Designing a minibinder against a DUF1697 domain protein

The target, a DUF1697 domain-containing protein from Flavobacteriales: MLKNTSLTTYISILRGINVSGKNIIKMEALRNLYTTIGFYDIHTYLQSGNVTFRALATDEQMLEQTIEQYIKKEFSLDIPVQVMNVEALKNVIHNNPFLKDETLDPSFFHVTFLKIPPAVVDLKAIESKKTEQEKMAFSGKVIYLYCPEGYGNTKLNNNFLEKRLKVTATTRNWKTTTALLQLAQETEIL

The starting 66-residue binder: MTEFEKLIEEFKKDPDFKSLYNRGSKDQDDYEPVFMDILIKKGFSEEEIEYLLYELVKWLGKNILN

The two are predicted to dock like this:
Amino acid sequence: MLKNTSLTTYISILRGINVSGKNIIKMEALRNLYTTIGFYDIHTYLQSGNVTFRALATDEQMLEQTIEQYIKKEFSLDIPVQVMNVEALKNVIHNNPFLKDETLDPSFFHVTFLKIPPAVVDLKAIESKKTEQEKMAFSGKVIYLYCPEGYGNTKLNNNFLEKRLKVTATTRNWKTTTALLQLAQETEIL
Amino acid sequence: MTEFEKLIEEFKKDPDFKSLYNRGSKDQDDYEPVFMDILIKKGFSEEEIEYLLYELVKWLGKNILN
């Protein structure tokens, strides 16, 4: 009977790189950094720091801390990183409550990923800032947003949510979120 | 006009760019796929596309996302 080395596929998202000429990281340099850490099958999606990779199965918080430490050492940047496995991202996508309402255009969906579960959630205070047309649903470590007036116009942005929840928040649009699952699943098949 | 500046002029005329801009999108991830599709249609290599997307992101920050 052969022993198998179990590689797990992970998705990592970086908070606030390559935005308005700040926190500049080239994607080739980011992929090279992941290779230096010892990760395999590394792929980036867009410039905002969406990365799929394979690694020996371990605690996702340890992967986050390792990536953050290597980014600090290599780029001198303090960049929060979130890591999830394929099943976690799949559940985030499939559990989006706005999918049940076919009248909602998914191009207006966003997902806010929270780095840890917040200790205190004042839903009324947060919901008081949404418009009548916006929708919000809190689910564990994610917040689902529907922003028909555009995400650029919402008060429910990363900075606001971070202040209210006291945890790091990273938001991706629905197209990016679903593309990351597809990319991660393609990596598992290869 | 540089090659990048010519590509930006084509990008700004693209109906998908106009739709995003007119609805007030400030999401960099909304714009990158539109530009990427233009580059793919023109036959740029993967390496060239990545470089030009890096340049686009800088341009977006100065001109669109401010």
């Amino acid at each position: 009977m052969l022993k198998n080395t179990s590689l797990t596929t992970y998705i990592s998202i970086l908070r606030g790189i390559n935005v308005s000429g700040k926190n500049i990281i080239k994607m080739e340099a980011l992929r090279n950094l992941y290779t230096t850490i010892g990760f395999y099958d590394i792929h980036t999606y867009l410039q905002s720091g969406n990365v799929t990779f394979r690694a020996l199965a371990t605690d996702e918080q340890m992967l986050e801390q390792t990536i953050e430490q290597y980014i600090k050492k290599e780029f001198s940047l303090d960049i929060p990183v979130q890591v999830m496995n394929v099943e976690a991202l799949k559940n985030v996508i499939h559990n989006n409550p706005f999918l049940k309402d076919e009248t909602l255009d998914p191009s207006f969906f966003h997902v806010t990923f929270l780095k840890i579960p917040p200790a205190v959630v004042d839903l009324k205070a947060i919901e008081s800032k949404k418009t009548e047309q916006e929708k919000m649903a809190f689910s564990g470590k994610v917040i689902y947003l529907y922003c028909p007036e555009g995400y650029g116009n919402t008060k429910l942005n990363n900075n606001f949510l971070e202040k209210r929840l006291k945890v790091t928040a990273t938001t991706r649009n629905w197209k990016t979120t679903t593309a990351l699952l597809q990319l991660a699943q393609e990596t598992e098949i290869l | 006009m540089t090659e990048f500046e010519k590509l930006i002029e084509e990008f700004k005329k693209d109906p998908d760019f106009k739709s995003l801009y007119n609805r007030g999108s400030k999401d960099q991830d909304d714009y990158e796929p539109v530009f990427m599709d233009i580059l793919i249609k023109k036959g740029f290599s993967e390496e060239e596309i990545e470089y030009l997307l890096y340049e686009l992101v800088k341009w977006l920050g100065k001109n669109i996302l401010n």

At the site, the binder's third helix lies against target L46, Q47, S48 and N173. Its fourth helix meets target I24, K26, R31 and Q47, while binder R23 reaches target S107 and F108. All structures and outcomes here are computed, not measured in a laboratory. Replacements always refer to the binder, and the starting design is the first lead.

1. Problem: How do D27N and Y54D change predicted affinity? Solution: It falls sharply. In the current lead, binder D27 hydrogen-bonds to target N173, and Y54 rests against target I24 and K26. The variant cannot be placed reliably. Trading an aromatic ring for a small charged group plausibly costs packing, but the replacements are not separated.

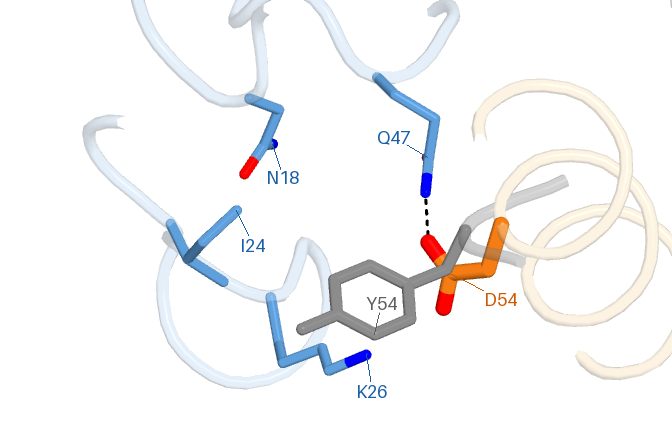
Y54D near target I24 and K26, with the old side chain gray, the new one orange and target residues blue. Throughout, dashed lines are the polar contacts of just the one model drawn; the text counts only contacts that most of the models share.

2. Problem: Would a variant with R23E, K26S, L53R and V57I bind more weakly or more strongly? Solution: Far more weakly, the prediction says. Binder R23 originally meets target S107 and F108, K26 meets target G152, and L53 and V57 lie against target Q47. With no trustworthy model of the new complex, no single cause stands out.

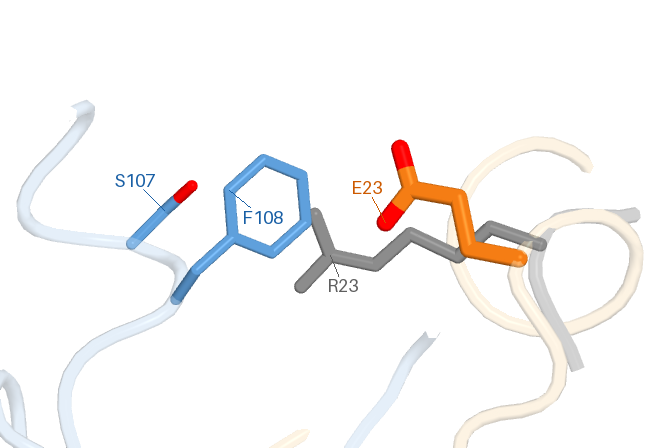
R23E beside target S107 and F108.

3. Problem: Do D29P, E50L, Y54F and V57F hurt binding? Solution: Yes, predicted binding suffers badly. No dependable arrangement emerges. Leucine cannot keep binder E50's salt bridge to target R31, and proline cannot supply D29's side-chain hydrogen bond to target S48. Either could matter, as could the changes beside target I24 and Q47.

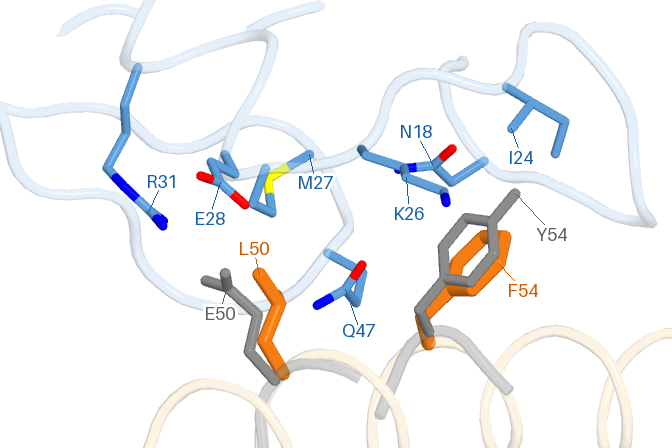
E50L and Y54F, laid onto the earlier pose, near target I24, K26 and R31.

4. Problem: Is the variant with R23I and G61I predicted to be the better binder? Solution: No, far worse. Its position on the target is uncertain. Isoleucine lacks the polar tip that links binder R23 to target S107, and it may need more room than G61, which just grazes target S20.

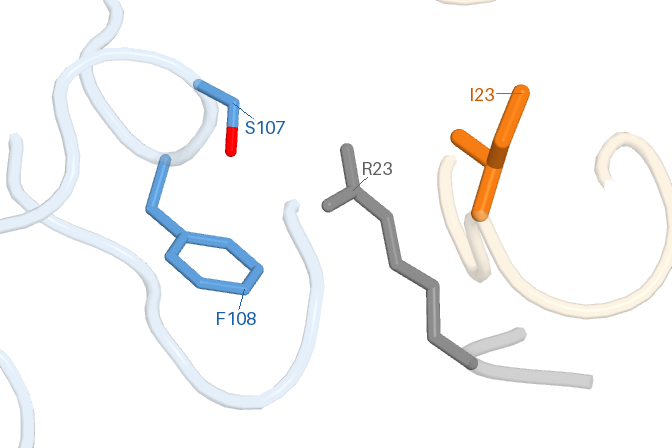
R23I, laid onto the earlier pose, beside target S107 and F108.

5. Problem: Are E9K, D27N, M36V and Y54F bad news for binding? Solution: Yes, predicted binding drops. Binder position 27 trades its hydrogen bond to target N173 for contact with Y151, and D29 leaves target L46, although R23 and E50 gain hydrogen bonds. Positions 9 and 36 remain marginal, and F54 still meets target I24 and K26. Since D27N yields a defined complex here, Y54D looks the likelier culprit in variant 1.

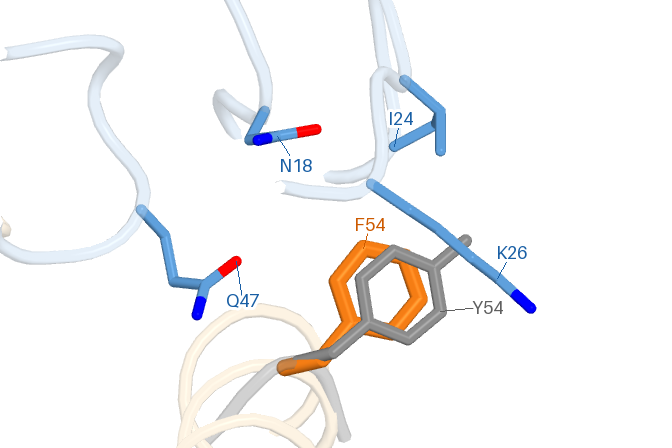
Y54F beside target I24 and K26.

6. Problem: Describe the change in predicted affinity with E32Q and L53E. Solution: It falls. The binder sits differently: E53 takes over E32's contacts with target L46 and Q47, including the backbone hydrogen bond, while Q32 lies against target S48. This spot seems to attract a carboxylate, perhaps at the cost of the original fit.

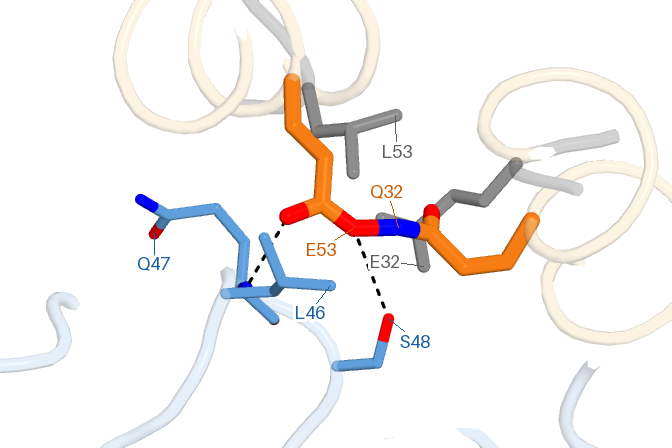
E32Q and L53E near target L46, Q47 and S48, with the old binder laid onto the new pose.

7. Problem: Would D27E, E32D, E50N and G61L weaken or strengthen binding? Solution: Weaken it greatly, by prediction. The model finds no convincing placement. Shortening binder E32 may put the backbone of target Q47 out of reach, and neutral N50 cannot form a salt bridge with target R31. The replacements at 27 and 61 may also contribute.

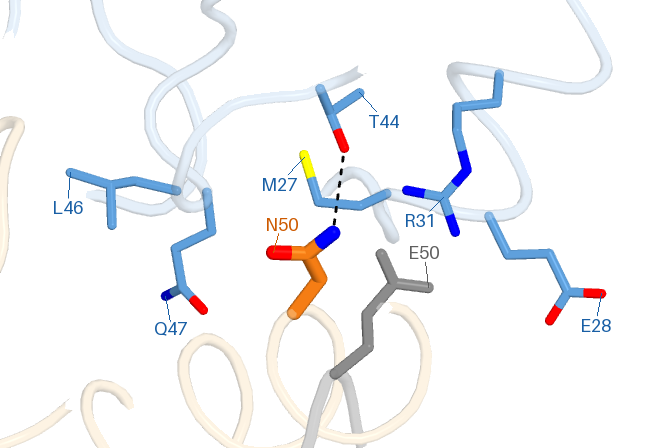
E50N near target E28, R31 and Q47.

8. Problem: Does P33E hurt binding? Solution: No, it is predicted to help. Proline only rests against target L46. Glutamate keeps that contact, reaches K175 and hydrogen-bonds to Y45, N173 and T176, including the T176 backbone. Binder D37 also gains a salt bridge to target K175. A flexible acid evidently suits this polar patch, and the variant becomes the current lead.

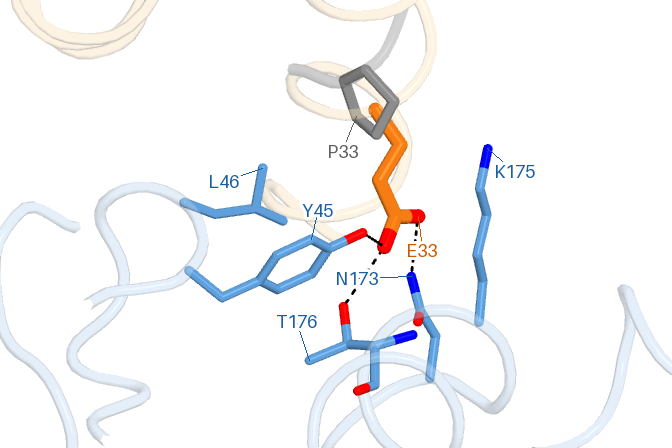
P33E among target Y45, L46, N173, K175 and T176.

9. Problem: Is the variant with S25D and D37E predicted to bind better? Solution: Yes. Binder position 25, previously without lasting contact, now brushes target Y151 and G152, and E37 retains the salt bridge to target K175. Glutamate's extra length might ease that pairing, but the contacts explain little. Both replacements carry forward.

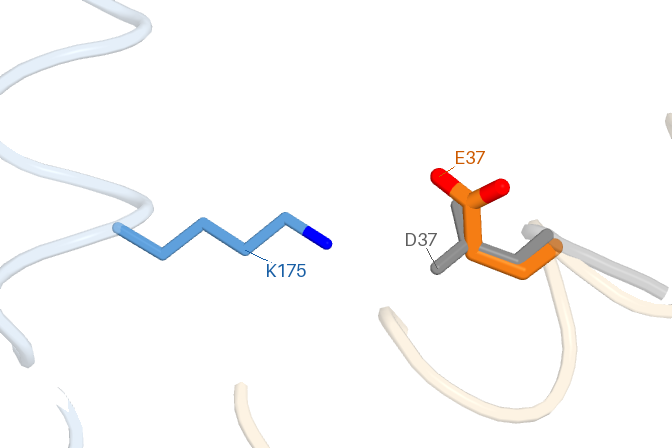
D37E beside target K175.

10. Problem: Are D14N, M36Q, Y51D and K58F bad news for binding? Solution: No, predicted binding rises. Binder F58 settles against target I24, where lysine had no stable contact. Position 36 loosens its contact with target Y45 and L46, while 14 and 51 stay uninvolved. The new hydrophobic pairing is a plausible contributor, though not isolated here. All four join the current lead.

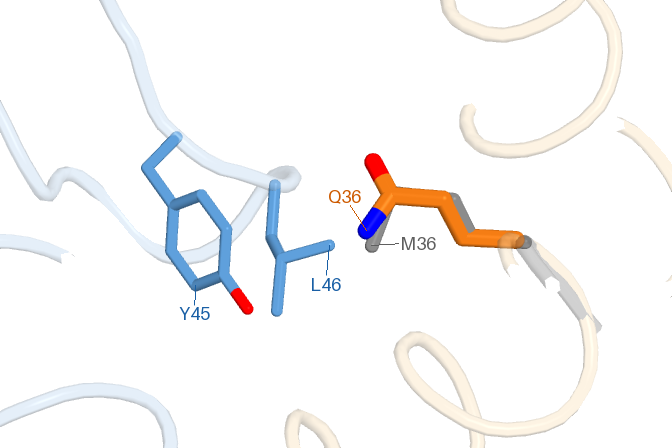
M36Q near target Y45 and L46.

11. Problem: What does L53F do to predicted affinity? Solution: It falls steeply. Phenylalanine keeps leucine's contact with target Q47 and adds L46, but binder E50 loses the hydrogen bond from its backbone to target Q47. The larger ring may disturb a close fit, so more contact need not be better.

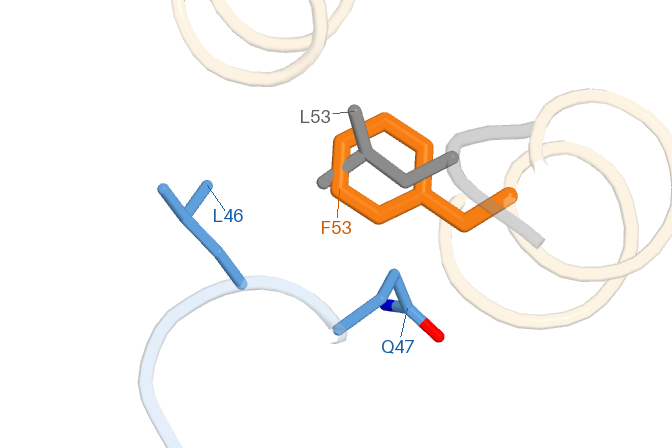
L53F beside target L46 and Q47.

12. Problem: Would E32W with Q36E bind more weakly or more strongly? Solution: Much more weakly, according to the prediction. Tryptophan spreads across target L46, Q47 and S48 but forfeits glutamate's hydrogen bond to the Q47 backbone. Binder position 36 and E33 lose their links to target Y45, and E50 leaves target M27. Bulk at 32 or added charge at 36 could be responsible.

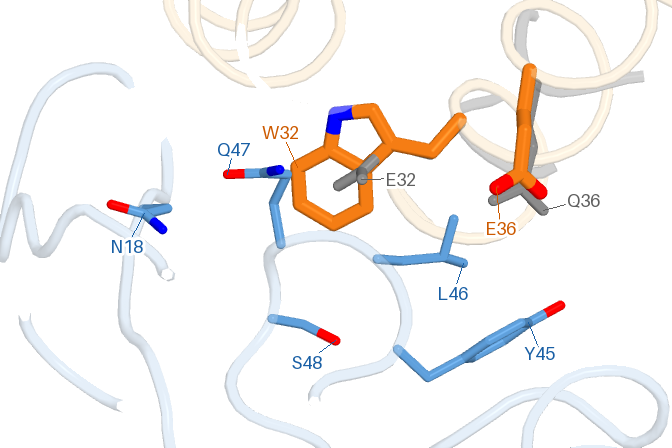
E32W and Q36E near target Y45, L46, Q47 and S48.

13. Problem: Does F58N hurt binding? Solution: Yes, predicted binding suffers. The small, polar asparagine gives up the ring's contact with target I24 and finds no other. This lone replacement supports the inference that F58 contributed in variant 10.

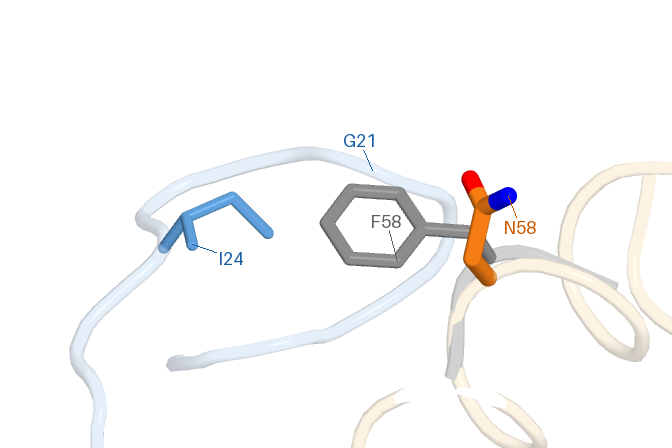
F58N near target G21 and I24.

14. Problem: Is the variant with D30R and E33Q predicted to bind better? Solution: No, worse. Both binder positions lose their hydrogen bonds to target N173, although D27 gains one. R30 bonds to the backbone of target S107, and Q33 keeps target Y45 and T176 but loses the T176 backbone bond. The shift toward positive charge may also be unfavorable near target K175.

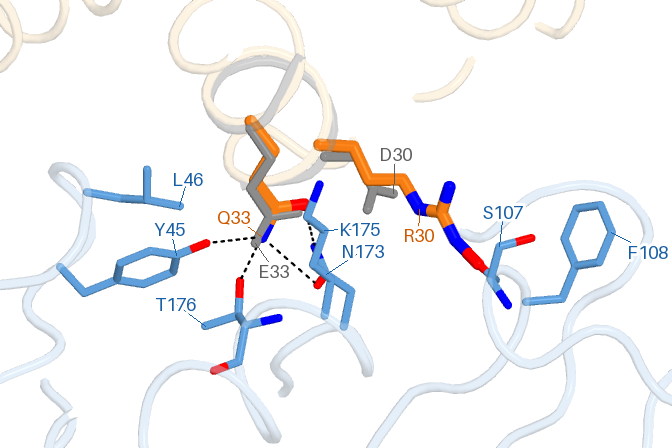
E33Q and D30R near target Y45, S107, N173, K175 and T176.

15. Problem: Is K26R bad news for binding? Solution: No, predicted binding is about level. Both long, positive side chains lie against target G152, so they appear interchangeable. The current lead stays.

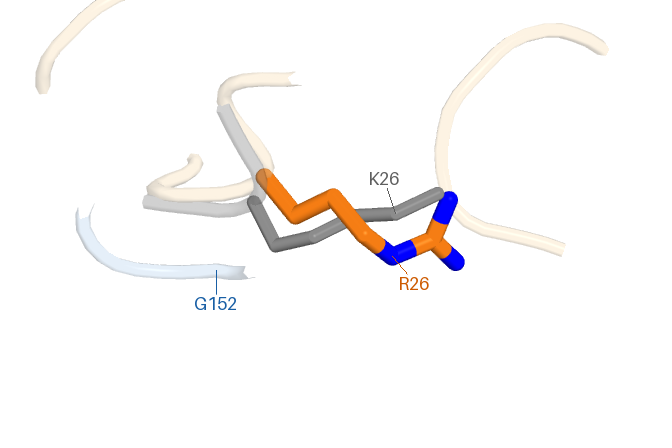
K26R beside target G152.

16. Problem: Describe the change in predicted affinity with R23V and E32Y. Solution: It declines. Valine keeps the binder's backbone hydrogen bond to target N153 but loses arginine's contacts with F108 and G150. Tyrosine still meets target L46 and Q47, without the backbone bond. Binder Q28 switches partners, and E33 loses its bonds to target N173 and the T176 backbone. Either replacement could be responsible.

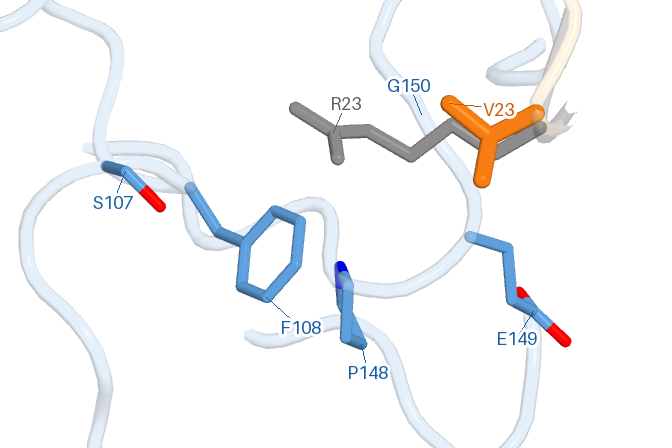
R23V near target F108 and G150.

The best design is variant 10, which carries D14N, S25D, P33E, M36Q, D37E, Y51D and K58F. Its interface is confidently modelled, and it is predicted to bind far better than the start.

Its sequence: MTEFEKLIEEFKKNPDFKSLYNRGDKDQDDYEEVFQEILIKKGFSEEEIEDLLYELVFWLGKNILN

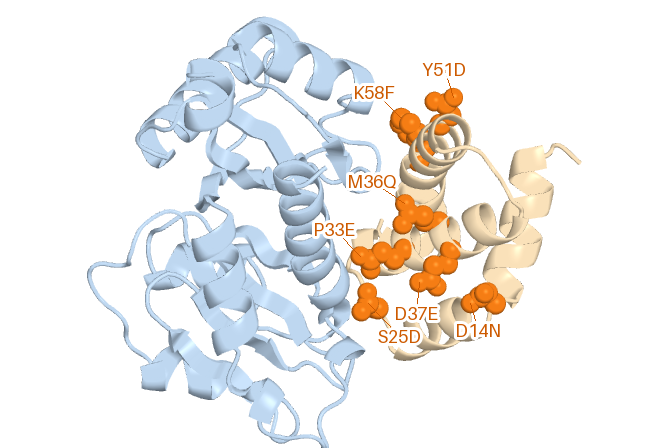
The final complex, with the target pale blue, the binder pale orange and side chains changed from the start as orange spheres.

The predictions favor an acidic third helix on the binder. Glutamate at 33 has the clearest support, engaging target Y45, N173, K175 and T176. Around it, D29 bonds to target S48, N50 and T176, D30 to N173, E32 to the Q47 backbone, and E37 pairs with K175.

On the fourth helix, they favor hydrophobic rings at 54 and 58 against target I24, modest aliphatic side chains at 53 and 57 against target Q47, and glutamate at 50 opposite target R31. Binder R23 supplies reach toward target F108, while 26 accepts lysine or arginine.

The clearest things to avoid are phenylalanine at 53 and asparagine at 58. Every variant replacing R23, D27, E32, E50 or Y54 also fares worse in prediction, but always alongside other replacements, so those preferences are less certain.